# Fitting an antibody to an archaeal ferredoxin

How can an antibody grip a surface that is mostly nonpolar, yet includes exposed backbone and charged side chains? The nonpolar parts call for a matching shape, while polar groups need partners if they are shut away from water. That is the problem at this site on an archaeal ferredoxin, a type of iron-sulfur protein.

Target sequence: MVIEKKIYRVVYSKEKCISAFTCVAFYGDRWAINNDDNKADLIGGKEESPGIWTTEFTEDELELFYKSAEVCPVFAIEIYEKDSGKKIFPVE

Starting antibody Fv: VH: EVQLVESGGGLVQPGGSLRLSCAASGFTFSDYGIHWVRQAPGKGLEWVASIILYLDLTSYADSVKGRFTISADTSKNTAYLQMNSLRAEDTAVYYCARDMNRRIGGVIFPLYYFPYWGQGTLVTVSS VL: DIQMTQSPSSLSASVGDRVTITCRASQSISNYLAWYQQKPGKAPKLLIYSASSLQSGVPSRFSGSRSGTDFTLTISSLQPEDFATYYCQQAVSVFATFGQGTKVEIK

The predicted pose of the binder on its target:
């Protein structure tokens, strides 16, 4: 018996990062400091277009990804429900 | 009582080296960032370097990158600023400052406000 | 780089005057803005953090406000001990930047 979990998608706009590193402090398993450009990197992310990094994650990580986005002082980190495309963060 | 005491300033020739110390007390050293901010005579404040142990982060202003190294010795509750290849424009009073943090569920977040400063130590770079 | 443009560079005022100092950020920094007071030969003293929050021990005549990327420090009734240089600082990034300072002098 397999319990299917909801899939979410995080979208990280690296150009918006201002080096607050609050995301790294909160969720260091998925956010790391890049010393070459002094910005955060999304661990396990794929660059879908220049400066736009994404990855999918299951609802098990939603709380931590959401909080890491929420503590970012800019809107560099957005979260979507994969199937519906519904924007989870930022809240409109 | 939070205290920060700088030492190690002095007169040094261009191209020389100097190491500043920031001895800290009254708080858990590894829970806060330590920042060096300098002020040239008659001029404003310029951030120089930061060390934040709980992020494994050191950072530098472009004006000092490659010449200055910030470090810390937690057994001594002391941060250091190693200054190499000194130039006349490095002449300043050097302050160390402690930042703030916010704790949410056991996670410490930096807040880059400086409520505590040392008295400053003067570095003069002159022939 | 986030630049902080502070104005005026200096001002002259009398005891009891209302004093306003402004600071503009080159990009959005939300409310992550501090104000410091510095007297000659002394370290800076934090007055305001988070744009409008008063640091412990700071008199209530000091206040801060924000409109977009424009920030204001107000001293409602200037006192003799308030003659000093004031600095704003963006606190959104570990790469802190300060305004160039505003010297408040006795008229």
């Amino acid at each position: 018996m397999v319990i299917e979990k909801k899939i979410y998608r995080v979208v990280y706009s690296k150009e918006k990062c201002i080096s607050a590193f609050t995301c790294v402090a909160f969720y260091g398993d998925r956010w790391a400091i890049n010393n070459d450009d002094n910005k955060a990197d999304l661990i396990g992310g794929k660059e879908e277009s220049p400066g736009i990094w994404t990855t999918e994650f299951t609802e098990d990580e939603l709380e931590l990804f959401y909080k890491s986005a929420e503590v970012c002082p800019v809107f560099a980190i957005e979260i979507y429900e994969k199937d519906s495309g519904k924007k989870i963060f930022p809240v409109e | 009582e939070v205290q920060l005491v700088e030492s190690g300033g002095g007169l040094v020739q261009p191209g020389g080296s100097l190491r500043l110390s920031c001895a800290a007390s009254g708080f858990t050293f590894s829970d806060y960032g330590i920042h060096w901010v300098r002020q040239a005579p008659g001029k404003g404040l310029e951030w120089v370097a930061s060390i934040i142990l709980y992020l494994d982060l050191t950072s530098y202003a472009d004006s000092v990158k490659g010449r200055f190294t910030i470090s810390a010795d937690t057994s001594k509750n002391t941060a250091y600023l190693q200054m190499n290849s000194l130039r006349a424009e490095d002449t300043a009073v050097y302050y160390c400052a402690r930042d703030m943090n916010r704790r949410i569920g056991g996670v410490i977040f930096p807040l880059y406000y400086f409520p505590y400063w040392g008295q400053g130590t003067l570095v003069t770079v002159s022939s | 780089d986030i630049q902080m443009t502070q104005s005026p560079s200096s001002l002259s005022a009398s005891v009891g005057d209302r004093v306003t100092i402004t600071c503009r950020a080159s990009q959005s920094i939300s409310n992550y803005l501090a104000w410091y007071q510095q007297k000659p030969g002394k370290a800076p003293k934090l007055l305001i953090y988070s744009a409008s929050s008063l640091q412990s021990g700071v008199p209530s005549r000091f206040s801060g406000s924000r409109s977009g990327t424009d920030f204001t420090l107000t001293i409602s009734s200037l006192q003799p001990e308030d003659f000093a240089t004031y600095y704003c600082q963006q606190a959104v990034s570990v790469f802190a930047t300060f305004g160039q300072g505003t010297k408040v002098e006795i008229k």

Residues are numbered sequentially along each chain, not by an antibody convention. All complexes here are computer models, and every binding outcome is predicted from them rather than measured. Each variant is made from, and compared with, the best design so far, called the working design.

## Heavy-chain V107D

Heavy-chain V107, in CDR-H3, rests against target F26. What happens if it becomes aspartate?

Prediction: The modelled interface deteriorates. No reliable binding arrangement emerges, but a charged carboxylate is probably a poor partner for this aromatic ring.

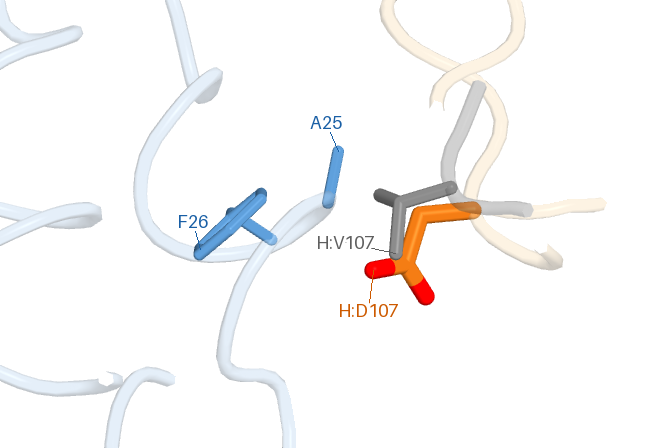
Heavy-chain V107D near target A25 and F26, with the old side chain gray, the new one orange and target residues blue. In every panel, a dashed line is a polar contact in that particular model; the discussion ignores those that don't recur across predictions.

## Light-chain Q27A

Light-chain Q27, in CDR-L1, only grazes target I18. What does shortening it to alanine do?

Prediction: The modelled interface deteriorates sharply, and the antibody cannot be placed with confidence. So faint a contact does not explain the loss; glutamine may help shape the surrounding loops.

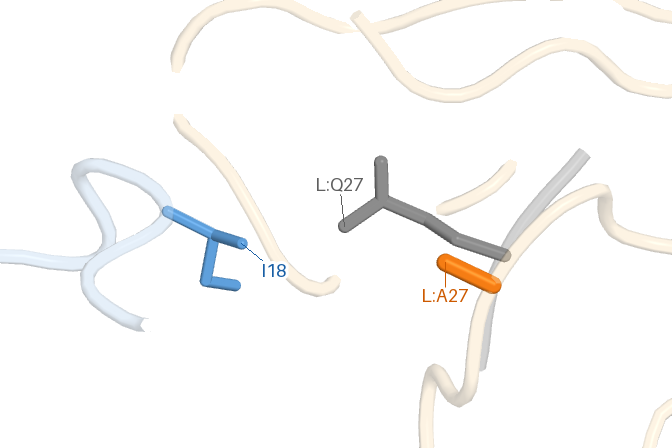
Heavy-chain residues are not the focus here: the close-up shows light-chain Q27A beside target I18.

## Light-chain S93T

Light-chain S93, in CDR-L3, hydrogen-bonds to the backbone of target I18. How does threonine fare?

Prediction: There is a large deterioration in the modelled interface, with no dependable pose. Threonine retains a hydroxyl, but its extra methyl group may hinder the approach to the backbone.

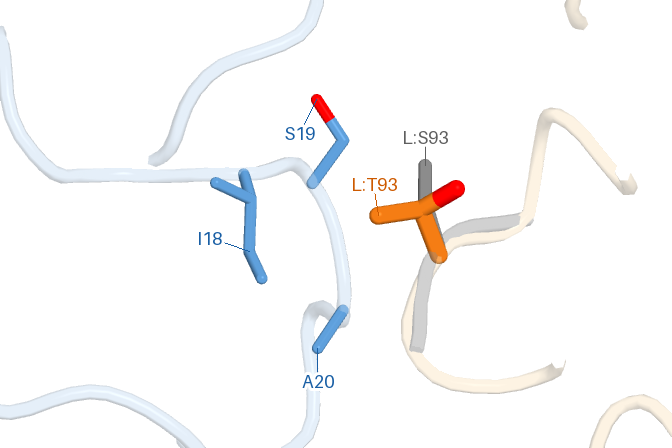
Light-chain S93T with target I18, S19 and A20.

## Heavy-chain P115A

Heavy-chain P115, in CDR-H3, makes no consistent contact with the target. What follows from substituting alanine?

Prediction: The modelled interface holds about level. Alanine also stays clear of the target, although heavy-chain F109 loses touch with target A25. The proline ring seems dispensable, but the substitution is not kept.

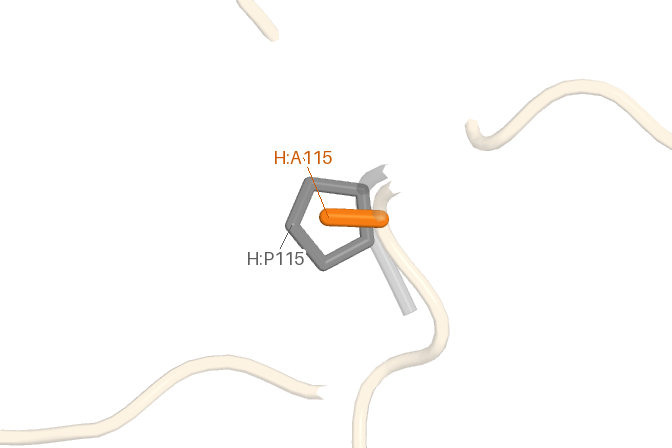
Heavy-chain P115A, with no target residue near enough to be drawn.

## Heavy-chain P110G

Heavy-chain P110, in CDR-H3, brushes target A20, T22 and A25. What if glycine takes its place?

Prediction: The modelled interface deteriorates, leaving the pose uncertain. Proline restricts the backbone while glycine frees it, so the loop may lose a useful shape.

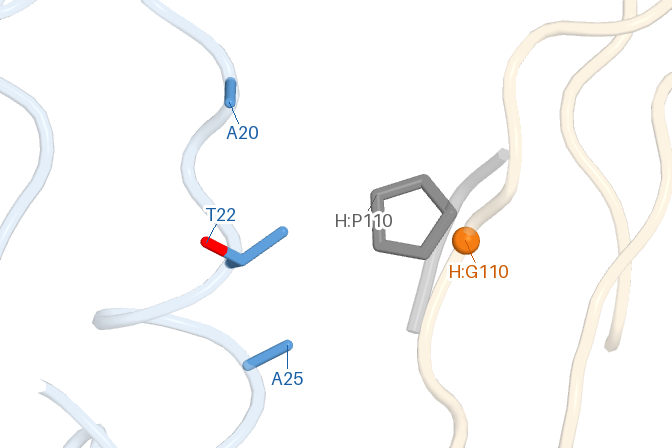
Heavy-chain P110G with target A20, T22 and A25.

## Light-chain S93A

What happens when light-chain S93, hydrogen-bonded to the backbone of target I18, becomes alanine?

Prediction: The modelled interface deteriorates greatly, and no trustworthy pose is found. Alanine has no hydroxyl. Taken with the threonine result, this suggests a need for both serine's hydroxyl and its small size.

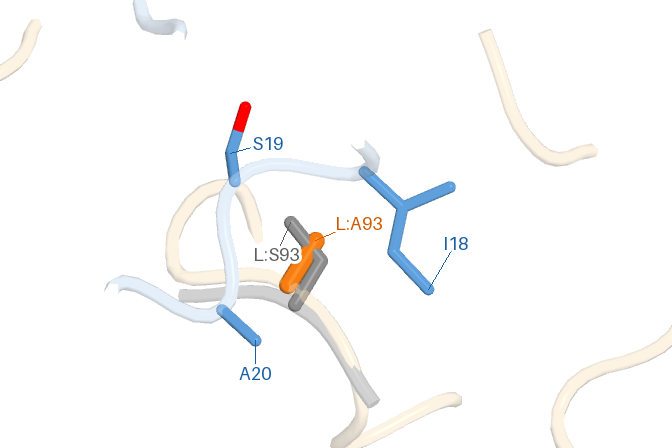
Light-chain S93A with target I18, S19 and A20.

## Heavy-chain F109Y

Heavy-chain F109, in CDR-H3, lies against the target's helical residues T22, A25, F26 and V71. What does tyrosine's added hydroxyl change?

Prediction: The modelled interface improves greatly, and this variant becomes the working design. Y109 keeps target T22, F26 and V71 but loses A25. Elsewhere, heavy-chain L55 gains contact with target V24, heavy-chain I104 with target F26, and light-chain I2 with target I18. No hydrogen bond from the new hydroxyl to the target appears, so the benefit may come from a better seating of the whole antibody.

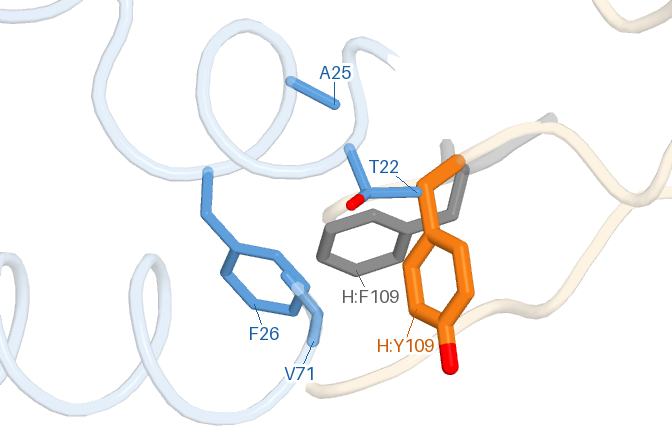
Heavy-chain F109Y with target T22, A25, F26 and V71.

## Heavy-chain L57I

Heavy-chain L57, in CDR-H2, nestles against target F21 and I33. How does its isomer, isoleucine, compare?

Prediction: The modelled interface deteriorates. I57 keeps those partners, but heavy-chain L55 loses target V24 and heavy-chain Y109 loses target V71. Branching closer to the backbone may nudge the antibody out of position.

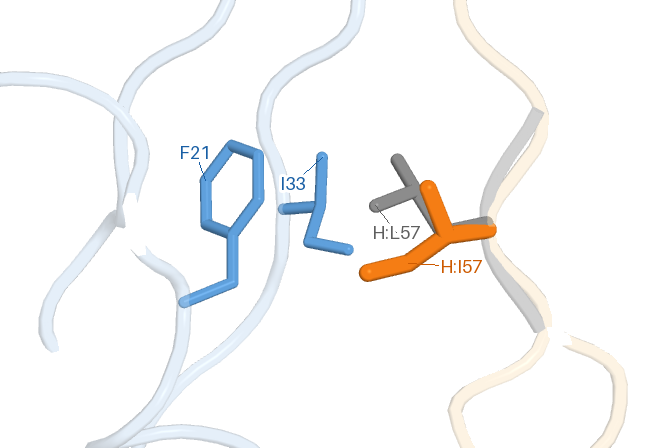
Heavy-chain L57I with target F21 and I33.

## Heavy-chain I104E

Heavy-chain I104, in CDR-H3, contacts target F26. What is the effect of putting glutamate here?

Prediction: The modelled interface improves, and I104E joins F109Y in the working design. E104 still lies against target F26 and adds a salt bridge to target K67. Its methylene groups probably preserve the packing while its charged tip reaches the lysine, a gain that apparently outweighs repulsion from nearby target E70.

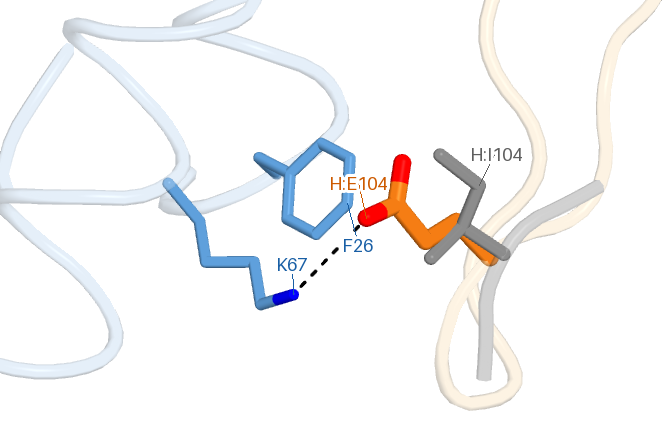
Heavy-chain I104E with target F26 and K67.

## Heavy-chain V107G

Heavy-chain V107 now covers target A25 and F26. What if glycine replaces it?

Prediction: The modelled interface deteriorates. G107 only skims F26 and loses A25. Removing the side chain probably leaves this nonpolar patch poorly covered, and may also loosen the loop.

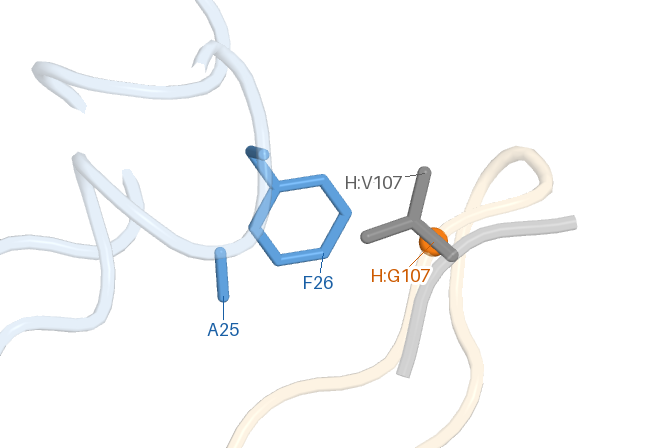
Heavy-chain V107G with target A25 and F26.

## Heavy-chain Y112M

Heavy-chain Y112, in CDR-H3, leans on target A20 and hydrogen-bonds to its backbone. How does methionine perform?

Prediction: A large deterioration of the modelled interface follows. M112 has no lasting target contact, and heavy-chain Y109 loses target V71. Methionine lacks both ring and hydroxyl, so either loss could be responsible.

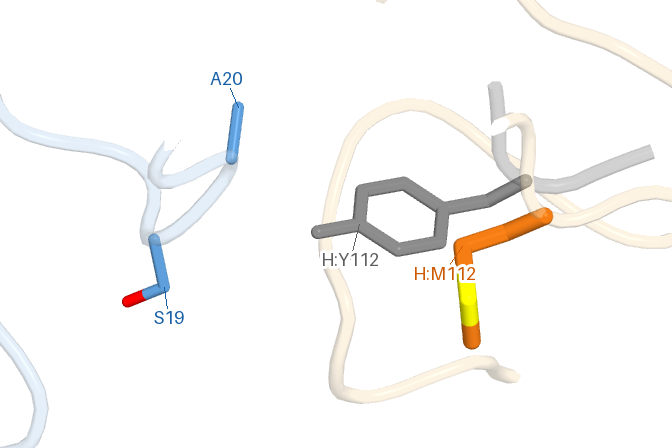
Heavy-chain Y112M with target S19 and A20.

## Heavy-chain L57V

Heavy-chain L57 spans target F21, in a loop, and I33, in a strand. What does valine do there?

Prediction: The modelled interface deteriorates steeply. V57 keeps I33 but loses F21. Valine shares isoleucine's early branch and is also shorter, which may explain the greater cost.

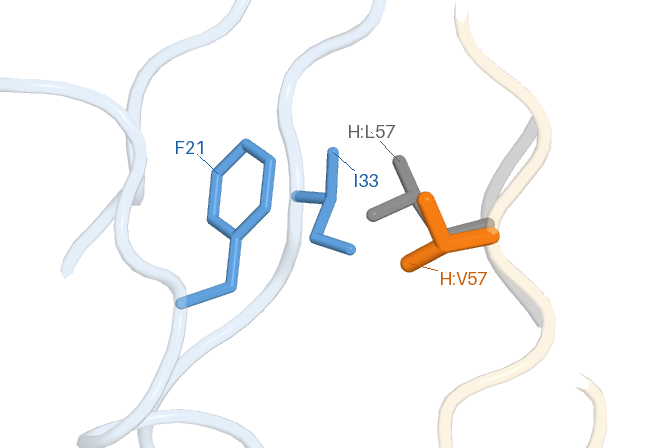
Heavy-chain L57V with target F21 and I33.

## Heavy-chain P110Q

In the working design, heavy-chain P110 lightly touches target A20 and T22. What comes of substituting glutamine?

Prediction: The modelled interface deteriorates severely, with no convincing pose. Glutamine, like glycine, gives up proline's backbone constraint, and its longer polar side chain may also crowd the site.

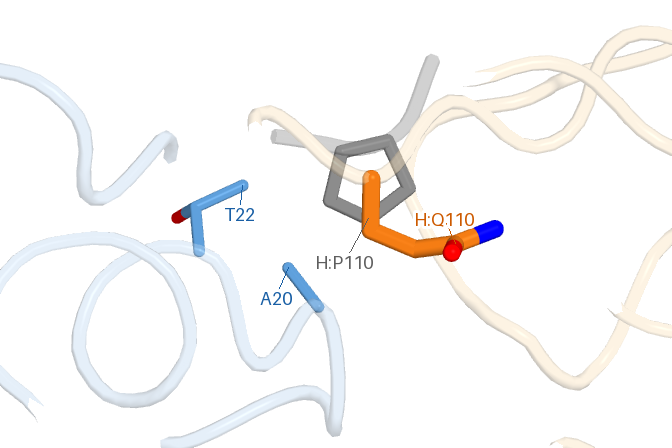
Heavy-chain P110Q with target A20 and T22.

## Heavy-chain L55M

Heavy-chain L55, in CDR-H2, sits against target V24 and A25. What changes with methionine?

Prediction: The modelled interface deteriorates. M55 keeps A25 but trades V24 for target F21. The flexible, unbranched chain probably fits this helical surface less snugly than leucine.

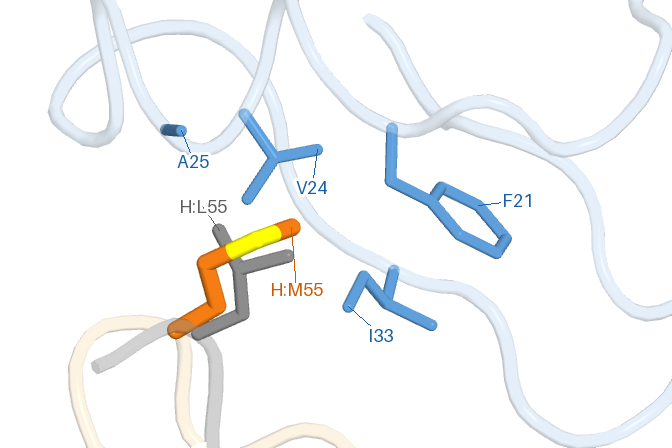
Heavy-chain L55M with target F21, V24, A25 and I33.

## Light-chain S93T

Light-chain S93 now packs against target I18 as well as hydrogen-bonding to its backbone. How does threonine fare with heavy-chain I104E+F109Y present?

Prediction: Again the modelled interface deteriorates sharply. T93 touches I18 but the hydrogen bond is gone, and light-chain I2 loses its contact with I18. This supports the idea that the methyl group disturbs the hydroxyl's placement.

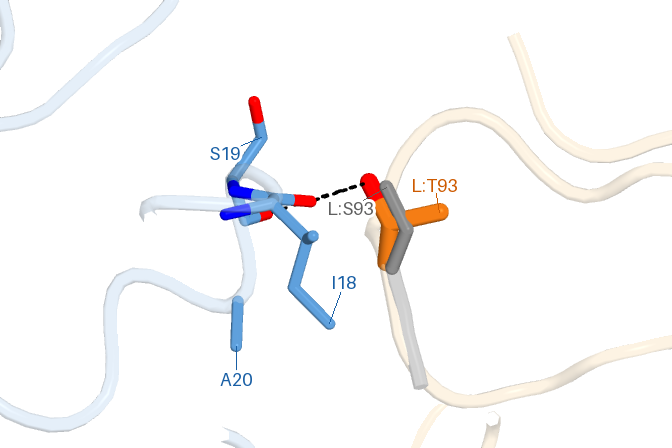
Light-chain S93T with target I18, S19 and A20.

## Heavy-chain V107F

Heavy-chain V107 rests on target A25 and F26. What happens with the larger phenylalanine?

Prediction: The modelled interface deteriorates greatly. F107 keeps F26 and reaches target L64, but loses A25. Considering aspartate and glycine too, the position seems to suit a compact nonpolar side chain.

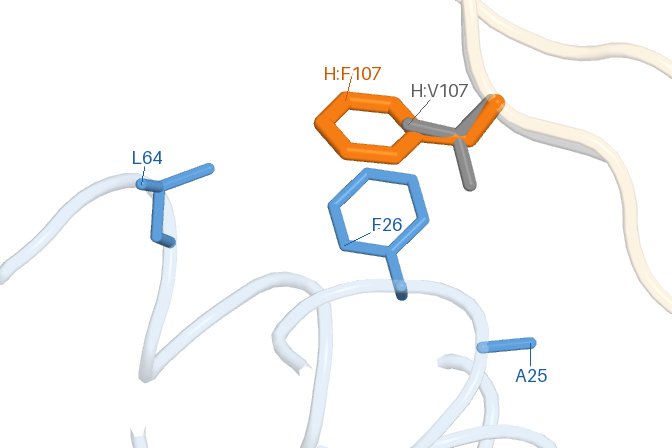
Heavy-chain V107F with target A25, F26 and L64.

## The resulting design

The best design overall carries heavy-chain I104E+F109Y. Its modelled interface improves greatly on the starting one and is predicted with confidence.

Final antibody Fv: VH: EVQLVESGGGLVQPGGSLRLSCAASGFTFSDYGIHWVRQAPGKGLEWVASIILYLDLTSYADSVKGRFTISADTSKNTAYLQMNSLRAEDTAVYYCARDMNRREGGVIYPLYYFPYWGQGTLVTVSS VL: DIQMTQSPSSLSASVGDRVTITCRASQSISNYLAWYQQKPGKAPKLLIYSASSLQSGVPSRFSGSRSGTDFTLTISSLQPEDFATYYCQQAVSVFATFGQGTKVEIK

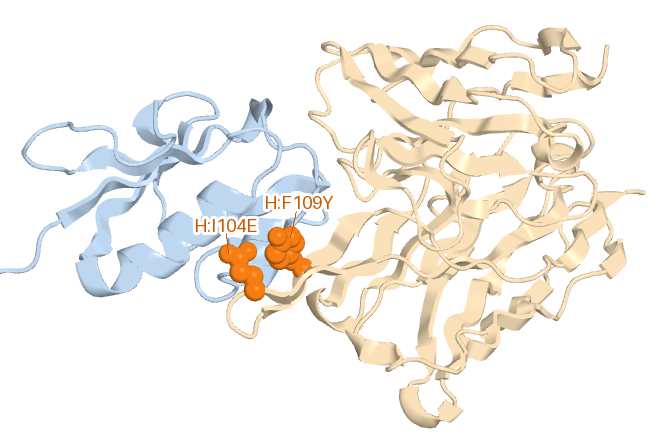
The final complex, with the target pale blue, the antibody pale orange and the substituted side chains as orange spheres.

## What does this target want from a binder?

On the target's helices, the predictions favor tyrosine at heavy-chain 109, against T22, F26 and V71, and valine at heavy-chain 107, over A25 and F26. Glutamate at heavy-chain 104 suits the spot where target F26 meets K67. Leucine is preferred at heavy-chain 55, against target V24 and A25, and at heavy-chain 57, across target F21 and I33.

Along the target's loop, the predictions favor hydrogen bonds to the backbone: light-chain S93 to I18 and heavy-chain Y112 to A20. Light-chain V94 adds a backbone bond to target S19, while light-chain I2, Y32, V92 and F95 supply packing, though none of these positions is varied here.

The models argue against aspartate, glycine or a bulky ring at heavy-chain 107, early branching at heavy-chain 57, methionine at heavy-chain 55 or 112, and threonine or alanine at light-chain 93. They also favor keeping heavy-chain P110 and light-chain Q27, so a faint contact is no guarantee that a residue can be replaced.